The target is an HPt (histidine phosphotransfer) domain-containing protein from Flavobacteriales, and the sequence used here may be just one domain of it. The binding site is formed almost entirely by helices, with aromatic and aliphatic side chains lying among several positively charged ones. The binder is a 126-residue nanobody, with the usual three binding loops, CDR1, CDR2 and CDR3.

Target sequence: MDKHYDLTYLHQVFHGQEAKVRRIVALFVARAEVLDRQMMSCIRQSRLFDLHPVATTLSAGVRMLGLTSLESLVQDIERCSKERVDMHRLPALVSQLHGSLNAVCQSMSQDLARS

Starting nanobody: QVQLVESGGGLVQAGGSLRLSCAASGNSLRYLAMGWYRQTPGSQRELVATIFGGGWFDAGNTNYVDSVKGRFTISGDNAKNTVYLQMSSLKPEDTAVYYCNLFAFDTSTGDFYQYWGQGTQVTVSS

Predicted starting complex, target first:
Amino acid sequence: MDKHYDLTYLHQVFHGQEAKVRRIVALFVARAEVLDRQMMSCIRQSRLFDLHPVATTLSAGVRMLGLTSLESLVQDIERCSKERVDMHRLPALVSQLHGSLNAVCQSMSQDLARS
Amino acid sequence: QVQLVESGGGLVQAGGSLRLSCAASGNSLRYLAMGWYRQTPGSQRELVATIFGGGWFDAGNTNYVDSVKGRFTISGDNAKNTVYLQMSSLKPEDTAVYYCNLFAFDTSTGDFYQYWGQGTQVTVSS
């Protein structure tokens, strides 16, 4: 099983409305690519405090779509940037998230195309 | 921005009942799920009950933690943007701060949002 996400929550929201679930997943994938670029930009420009709102936005989607492999990464980025602790870890955490998020989003896009 | 306001907490004897309310106000995002969590000092917030989707009047799309099944009922009133938690057969173990939680989605941006209320204290005396 190569699924990196769980749509149970969305299916409970949209019982019998599979097309709406698929649309929300597609919108999330497109948005996640934007948020990823914003976080990478924050790192390149040393705007580490700007990571917090971006990470918070991503975190809600991570939970809603059951992206469990990303949960601790996003939570660590969110905590470090909000609480201003262990901020030296942020470049590595964002780099890890970039790779993992791209892999998950590619998997979701492939599954949407085959279903 | 959405604000959540809880009410209805208080002190009650074991075996008693309380009804919690959570009113959502703010911009018109698509609400996906609304629910209740509870927390005692030194512990993480625990899910209590969730009601899903735009069928809040149709309360059949709900989940409960096992310890409250048969005793608590979550319901919604879409016209008032309000969710209720009817708590019956209360036990001292139900003593906690109860927090309202909302997941929402912005179809124009693709963003998910999670909001929390400020909490309401429920105390069940033996």

All structures and outcomes here are predicted by a model, and none comes from an experiment. Residues are numbered sequentially along each chain, without an antibody numbering scheme. Each variant is built on, and compared with, the best design so far, called the parent.

## Threonine 107 to glutamate

The first variant changes threonine 107 to glutamate in CDR3, and it is predicted to bind tighter than its parent. Both side chains only graze the target's Leu27, so the contacts don't explain the gain. One possibility is that a negative charge suits a surface carrying Arg23 and Arg31. Glu107 is carried forward.

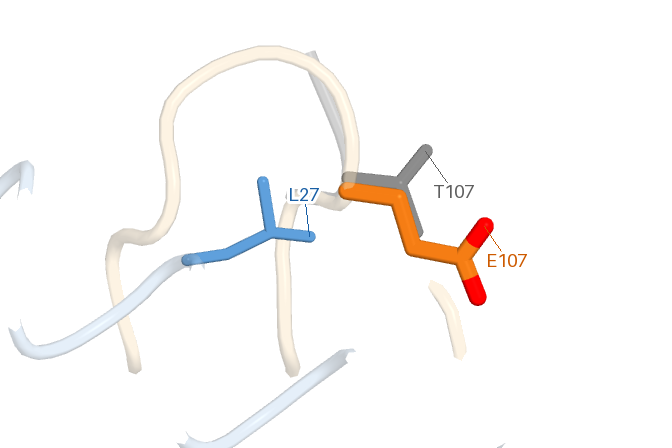
Threonine 107 to glutamate beside Leu27, with the old side chain in gray, the new one in orange and the target's residues in blue. Throughout, dashed lines are the polar contacts of just the one model drawn; the discussion ignores those that don't recur across predictions.

## Leucine 32 to phenylalanine, threonine 109 to tyrosine

In this binder, changing leucine 32 to phenylalanine in CDR1 and threonine 109 to tyrosine in CDR3 sharply reduces predicted binding. In the parent, Leu32 rests against the target's Val13 and Met64, while Thr109 only brushes the target's Arg31. The variant cannot be placed reliably on the target, so there are no new contacts to read. Either bulky ring could be responsible, and both edits are dropped.

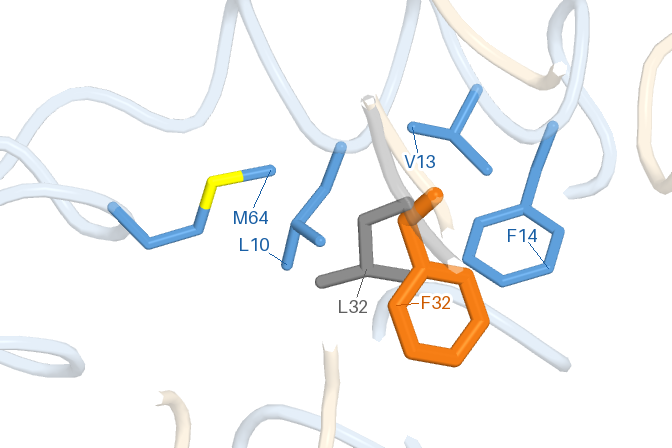
Leucine 32 to phenylalanine, with the variant laid onto the parent's pose near the target's Leu10, Val13, Phe14 and Met64.

## Leucine 32 to isoleucine

As far as predicted binding goes, changing leucine 32 to isoleucine on its own is detrimental. Again the binding pose is uncertain. Isoleucine is as large and as greasy as leucine but branches closer to the backbone, which suggests that shape matters beside the target's Val13 and Met64. Leu32 stays.

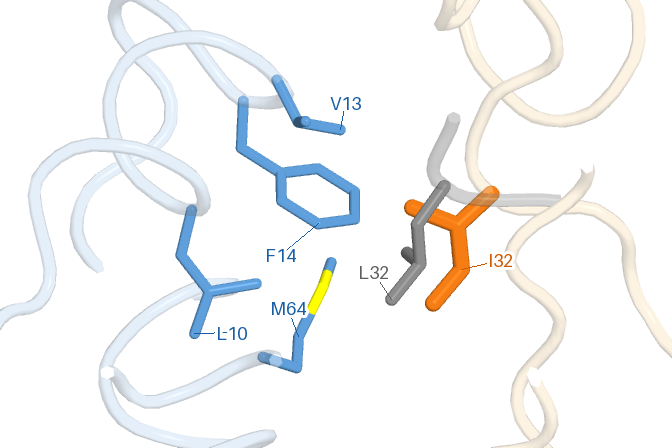
Leucine 32 to isoleucine, with the target's Leu10, Val13, Phe14 and Met64.

## Alanine 33 to serine

If alanine 33 is changed to serine in CDR1, binding is expected to be much better. The alanine has no steady contact in the parent, whereas the serine lies against the target's Tyr9 and forms a hydrogen bond with it. Next door, the binder's Leu32 trades the target's Met64 for Tyr9. A hydroxyl adds a polar partner with very little bulk, which probably helps seat the loop on the tyrosine. Ser33 joins the parent.

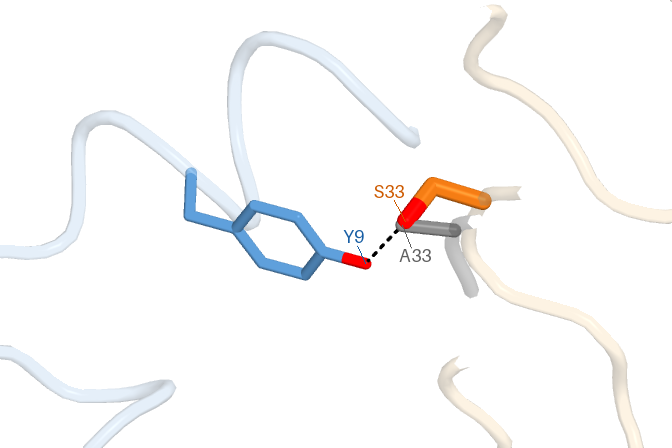
Alanine 33 to serine, next to the target's Tyr9.

## Aspartate 111 to alanine

The variant with aspartate 111 changed to alanine, in CDR3, is predicted to bind more weakly than the parent. Asp111 sits against the target's Arg31 and Thr57 and makes a salt bridge with the arginine. Alanine has no charge and hardly reaches either residue. Losing that snug ion pair is the likely cost, and Asp111 stays.

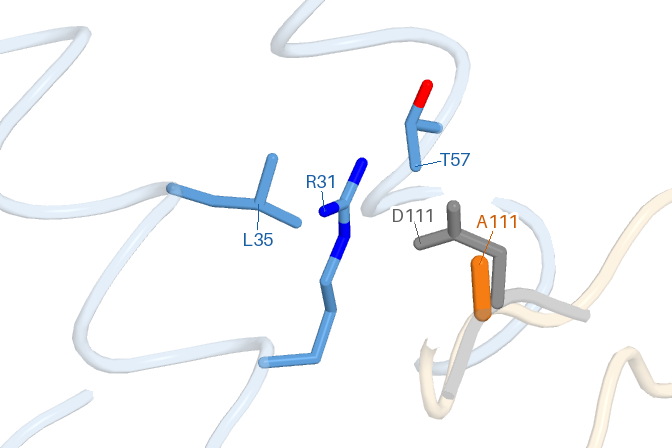
Aspartate 111 to alanine, with the target's Arg31, Leu35 and Thr57.

## Glutamate 107 to threonine, glutamine 114 to alanine

Changing glutamate 107 back to threonine and glutamine 114 to alanine, both in CDR3, greatly reduces modelled binding. The parent's contacts here are light: Glu107 skims the target's Arg23 and Leu27, and Gln114 skims its Ala60 and Arg63. The variant has no dependable pose. Undoing the earlier gain at 107 may contribute, but the alanine's share is unknown. Neither edit is kept.

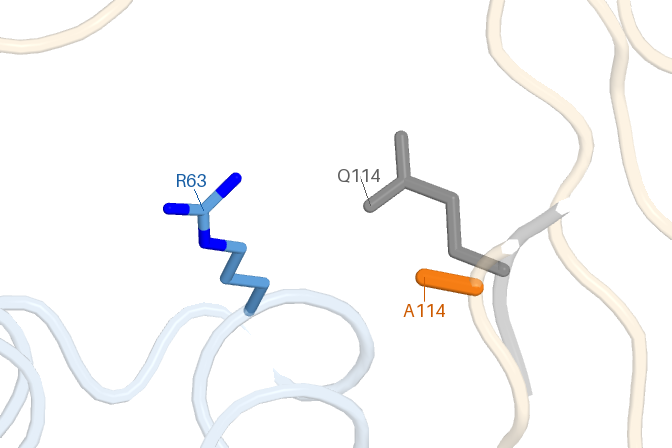
Glutamine 114 to alanine, near the target's Arg63.

## Threonine 109 to alanine

For predicted binding, changing threonine 109 to alanine in CDR3 is strongly detrimental, and the model cannot settle on a pose. The threonine's faint contact with the target's Arg31 doesn't account for such a loss. It may instead help hold the loop in shape, which would also fit the earlier variant with tyrosine here. Thr109 stays.

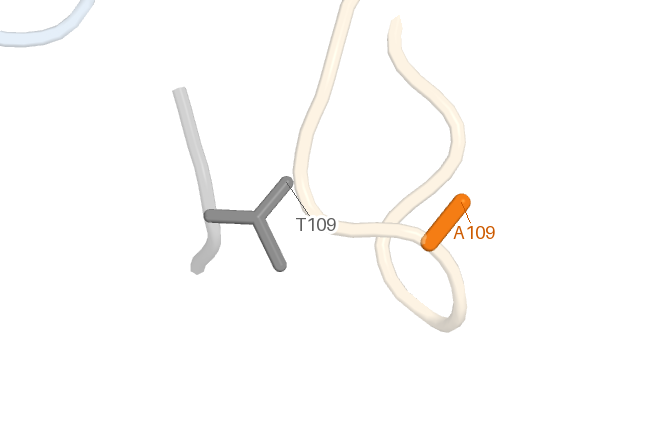
Threonine 109 to alanine, with the variant laid onto the parent's pose and no target residue close enough to draw.

## Phenylalanine 52 to asparagine

If phenylalanine 52 is changed to asparagine in CDR2, binding is likely to be much poorer. The ring spans the target's Tyr9, Gln12 and Val13. Asparagine instead touches Val13 and Phe14 and hydrogen-bonds to the Val13 backbone. Meanwhile the binder's Leu32 loses Val13, and its framework residue Asn61 loses a hydrogen bond to the backbone of the target's Gln12.

The new polar contact seems a poor trade for a ring that covers this stretch of helix and supports the contacts around it. Phe52 stays.

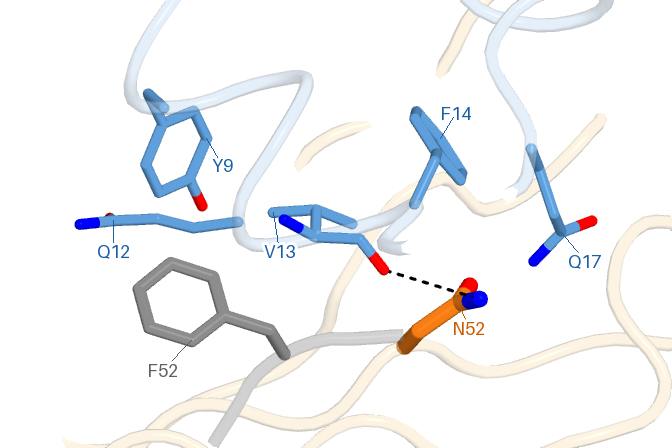
Phenylalanine 52 to asparagine, with the target's Tyr9, Gln12, Val13, Phe14 and Gln17.

## Phenylalanine 52 to valine, phenylalanine 105 to methionine

The variant with phenylalanine 52 changed to valine in CDR2 and phenylalanine 105 to methionine in CDR3 is predicted to bind far more weakly than the parent. Val52 keeps only the target's Tyr9. Met105 holds on to the target's Ile24 but swaps Leu27 for Phe14.

The rest of the interface shifts too. The binder's Leu32 moves from Phe14 to Met64, its Phe103 and Phe112 pick up Ala60 and Leu10 respectively, and its Asn61 again loses the backbone hydrogen bond. Smaller or more flexible side chains may fill the space less well than rings, though the two edits can't be separated. Both are dropped.

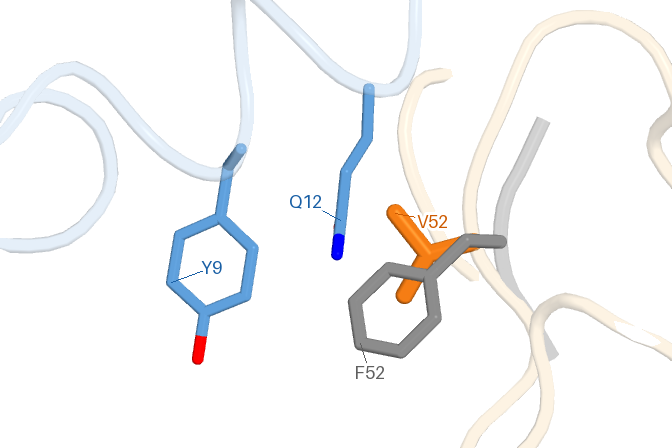
Phenylalanine 52 to valine, with the parent laid onto the variant's pose beside the target's Tyr9 and Gln12.

## Glycine 110 to tyrosine

In this binder, changing glycine 110 to tyrosine in CDR3 greatly reduces predicted binding. The glycine just skirts the target's Leu27, Phe28 and Arg31. Tyrosine makes real contact, lying against Arg23, Ile24 and Leu27 and hydrogen-bonding to Arg23.

But the binder's Phe105 loses Leu27 and its Phe112 loses Phe28, even as its Leu32 and Phe103 gain Met64 and Ala60. The new ring probably crowds its neighbors, and the loop may also need glycine's backbone freedom. Gly110 stays.

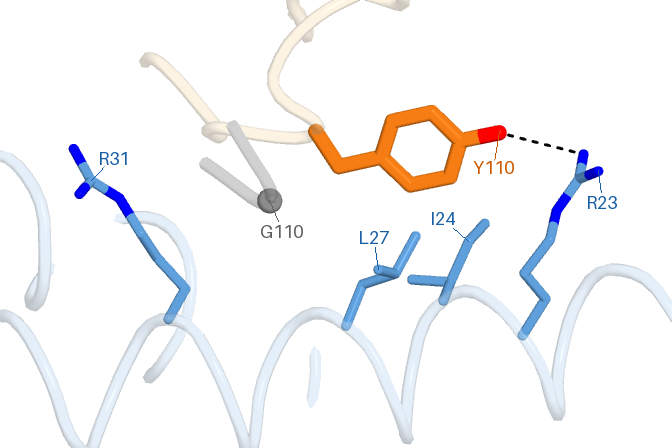
Glycine 110 to tyrosine, with the target's Arg23, Ile24, Leu27 and Arg31.

## Aspartate 111 to glutamate

Where modelled binding is concerned, changing aspartate 111 to glutamate is detrimental. Glutamate keeps the contacts with the target's Arg31 and Thr57, salt bridge included, so those don't explain the drop. Taken with the alanine result, this suggests that the position needs both the charge and aspartate's shorter reach. Asp111 is retained.

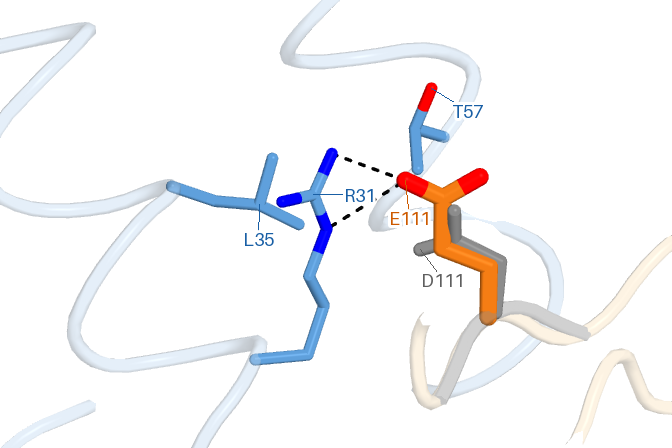
Aspartate 111 to glutamate, with the target's Arg31, Leu35 and Thr57.

## Arginine 30 to isoleucine, glutamine 114 to glutamate

If arginine 30 is changed to isoleucine in CDR1 and glutamine 114 to glutamate in CDR3, binding is expected to be better. Arg30 leans on the target's Phe14 but brings a positive charge close to the target's Lys20. Ile30 has neither that charge nor any steady contact. Glu114 turns a glancing contact with the target's Arg63 into a salt bridge. Elsewhere, the binder's Phe103 gains Tyr9 and its Glu107 settles onto Leu27.

Removing a repulsion and adding an attraction both make sense on this positive surface, but either might supply the gain. Both edits are carried forward.

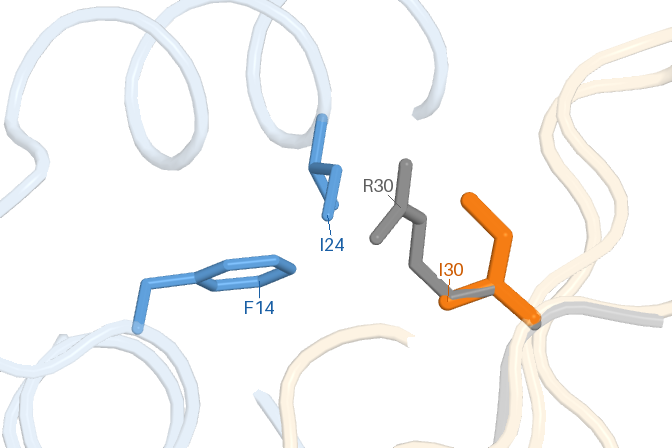
Arginine 30 to isoleucine, with the target's Phe14 and Ile24.

## Glycine 55 to aspartate, phenylalanine 103 to lysine

The variant with glycine 55 changed to aspartate in CDR2 and phenylalanine 103 to lysine in CDR3 is predicted to bind tighter than the parent. Gly55 has no lasting contact, while Asp55 forms a salt bridge with the target's Lys20. Lys103 lies against the target's Tyr9 and Met64 just as the phenylalanine does, presumably using the hydrocarbon part of its long side chain. The new ion pair is a plausible explanation, but neither edit is tested alone. Both join the parent.

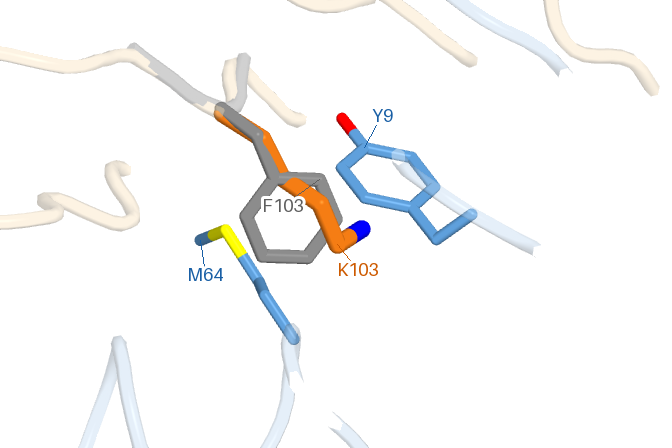
Phenylalanine 103 to lysine, with the target's Tyr9 and Met64.

## Leucine 32 to isoleucine, glycine 53 to alanine

Changing leucine 32 to isoleucine in CDR1 and glycine 53 to alanine in CDR2 sharply reduces predicted binding. Leu32 now covers the target's Tyr9, Val13 and Phe14, and isoleucine gives up Phe14. Ala53 loses the glycine's slight touch on the target's Val13. The binder's Ile30 picks up Phe14, but its Ser33 no longer nestles against Tyr9.

Isoleucine was already unfavorable alone in an earlier parent, so it probably contributes, and the added methyl at 53 may too. Neither edit is kept.

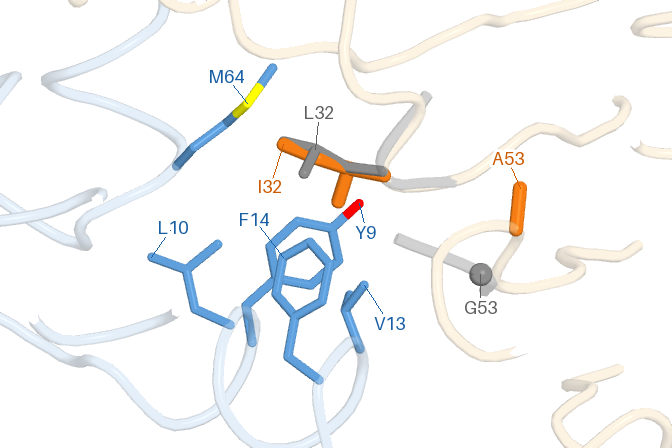
Leucine 32 to isoleucine and glycine 53 to alanine, with the target's Tyr9, Leu10, Val13, Phe14 and Met64.

## Phenylalanine 52 to tryptophan, aspartate 55 to tyrosine

As far as predicted binding goes, changing phenylalanine 52 to tryptophan and aspartate 55 to tyrosine, both in CDR2, is detrimental. Trp52 keeps the target's Gln12 and Val13 but loses Tyr9. Tyr55 gives up the salt bridge with the target's Lys20 and finds no steady replacement. The binder's Asn61 also loses its backbone hydrogen bond, as it has with every replacement of Phe52. An oversized ring, a missing charge or both could be the cause, and the parent stands.

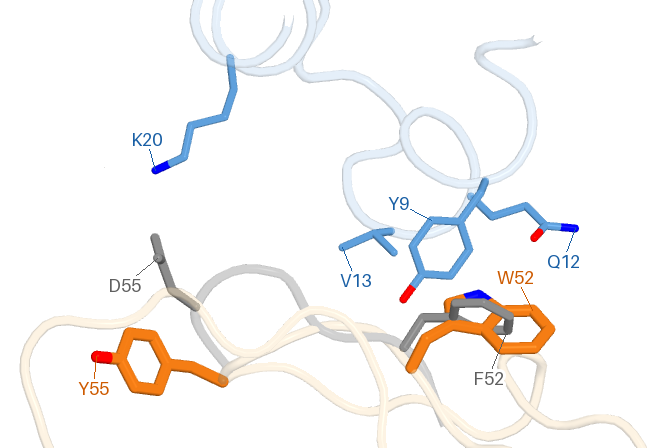
Phenylalanine 52 to tryptophan and aspartate 55 to tyrosine, with the target's Tyr9, Gln12, Val13 and Lys20.

## Phenylalanine 112 to isoleucine

If phenylalanine 112 is changed to isoleucine in CDR3, binding is likely to be far poorer. The ring fills a hydrophobic pocket lined by the target's Ile24, Phe28, Ala60, Gly61, Met64 and Leu65. Isoleucine reaches only Ala60, Gly61 and Met64, apparently leaving much of the pocket empty. Phe112 stays.

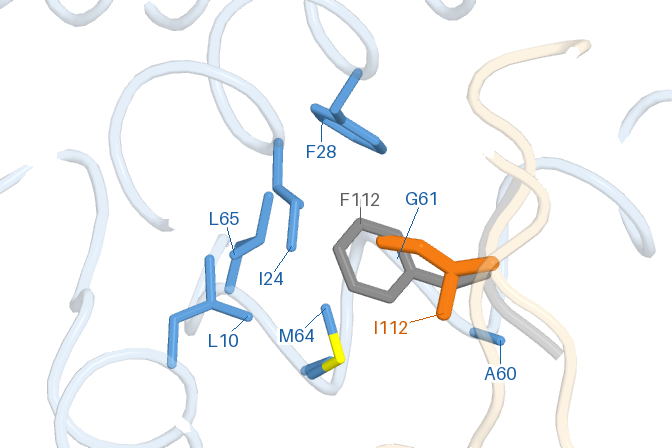
Phenylalanine 112 to isoleucine, with the target's Leu10, Ile24, Phe28, Ala60, Gly61, Met64 and Leu65.

## What this target wants

The best design overall carries Ile30, Ser33, Asp55, Lys103, Glu107 and Glu114. It is predicted to bind far better than the starting nanobody, and its interface is modelled with confidence.

Final nanobody: QVQLVESGGGLVQAGGSLRLSCAASGNSLIYLSMGWYRQTPGSQRELVATIFGGDWFDAGNTNYVDSVKGRFTISGDNAKNTVYLQMSSLKPEDTAVYYCNLKAFDESTGDFYEYWGQGTQVTVSS

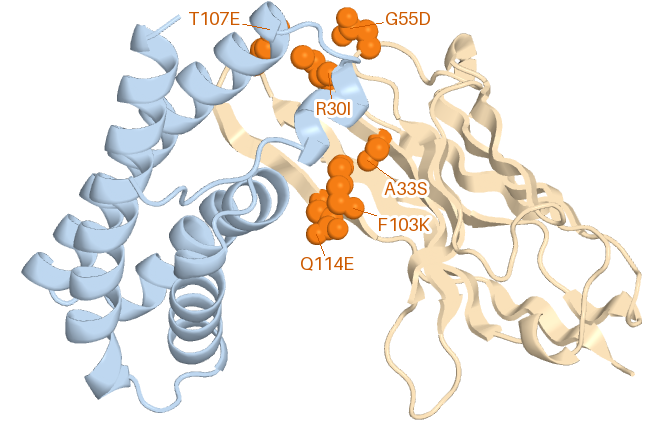
The whole final complex, with the target in pale blue, the binder in pale orange and the side chains that differ from the start as orange spheres.

The predictions favor a closely fitted hydrophobic center. The binder's Phe112 fills the pocket between the target's Phe28 and Met64, with Phe105 beside it on Ile24 and Leu27. Around the target's Tyr9 and Val13, they favor leucine at binder position 32, a small hydrogen-bonding serine at 33 and phenylalanine at 52, which appears to support the hydrogen bond from the binder's Asn61. Position 103 tolerates lysine in place of a ring.

Around that center, they favor acidic side chains facing the target's positive charges. In the final model, the binder's Asp55 pairs with Lys20, Glu107 with Arg23, Asp111 with Arg31 and Glu114 with Arg63. Only the choices at 107 and 111 are tested by single edits, and at 111 length seems to matter as well as charge.

The predictions argue against shrinking the rings at binder positions 52 and 112, putting isoleucine at 32 and, less certainly, placing a positive charge near the target's Lys20. They also favor leaving the binder's Thr109 and Gly110 alone: both have little contact with the target, yet every variant that changes either is predicted to bind much more weakly.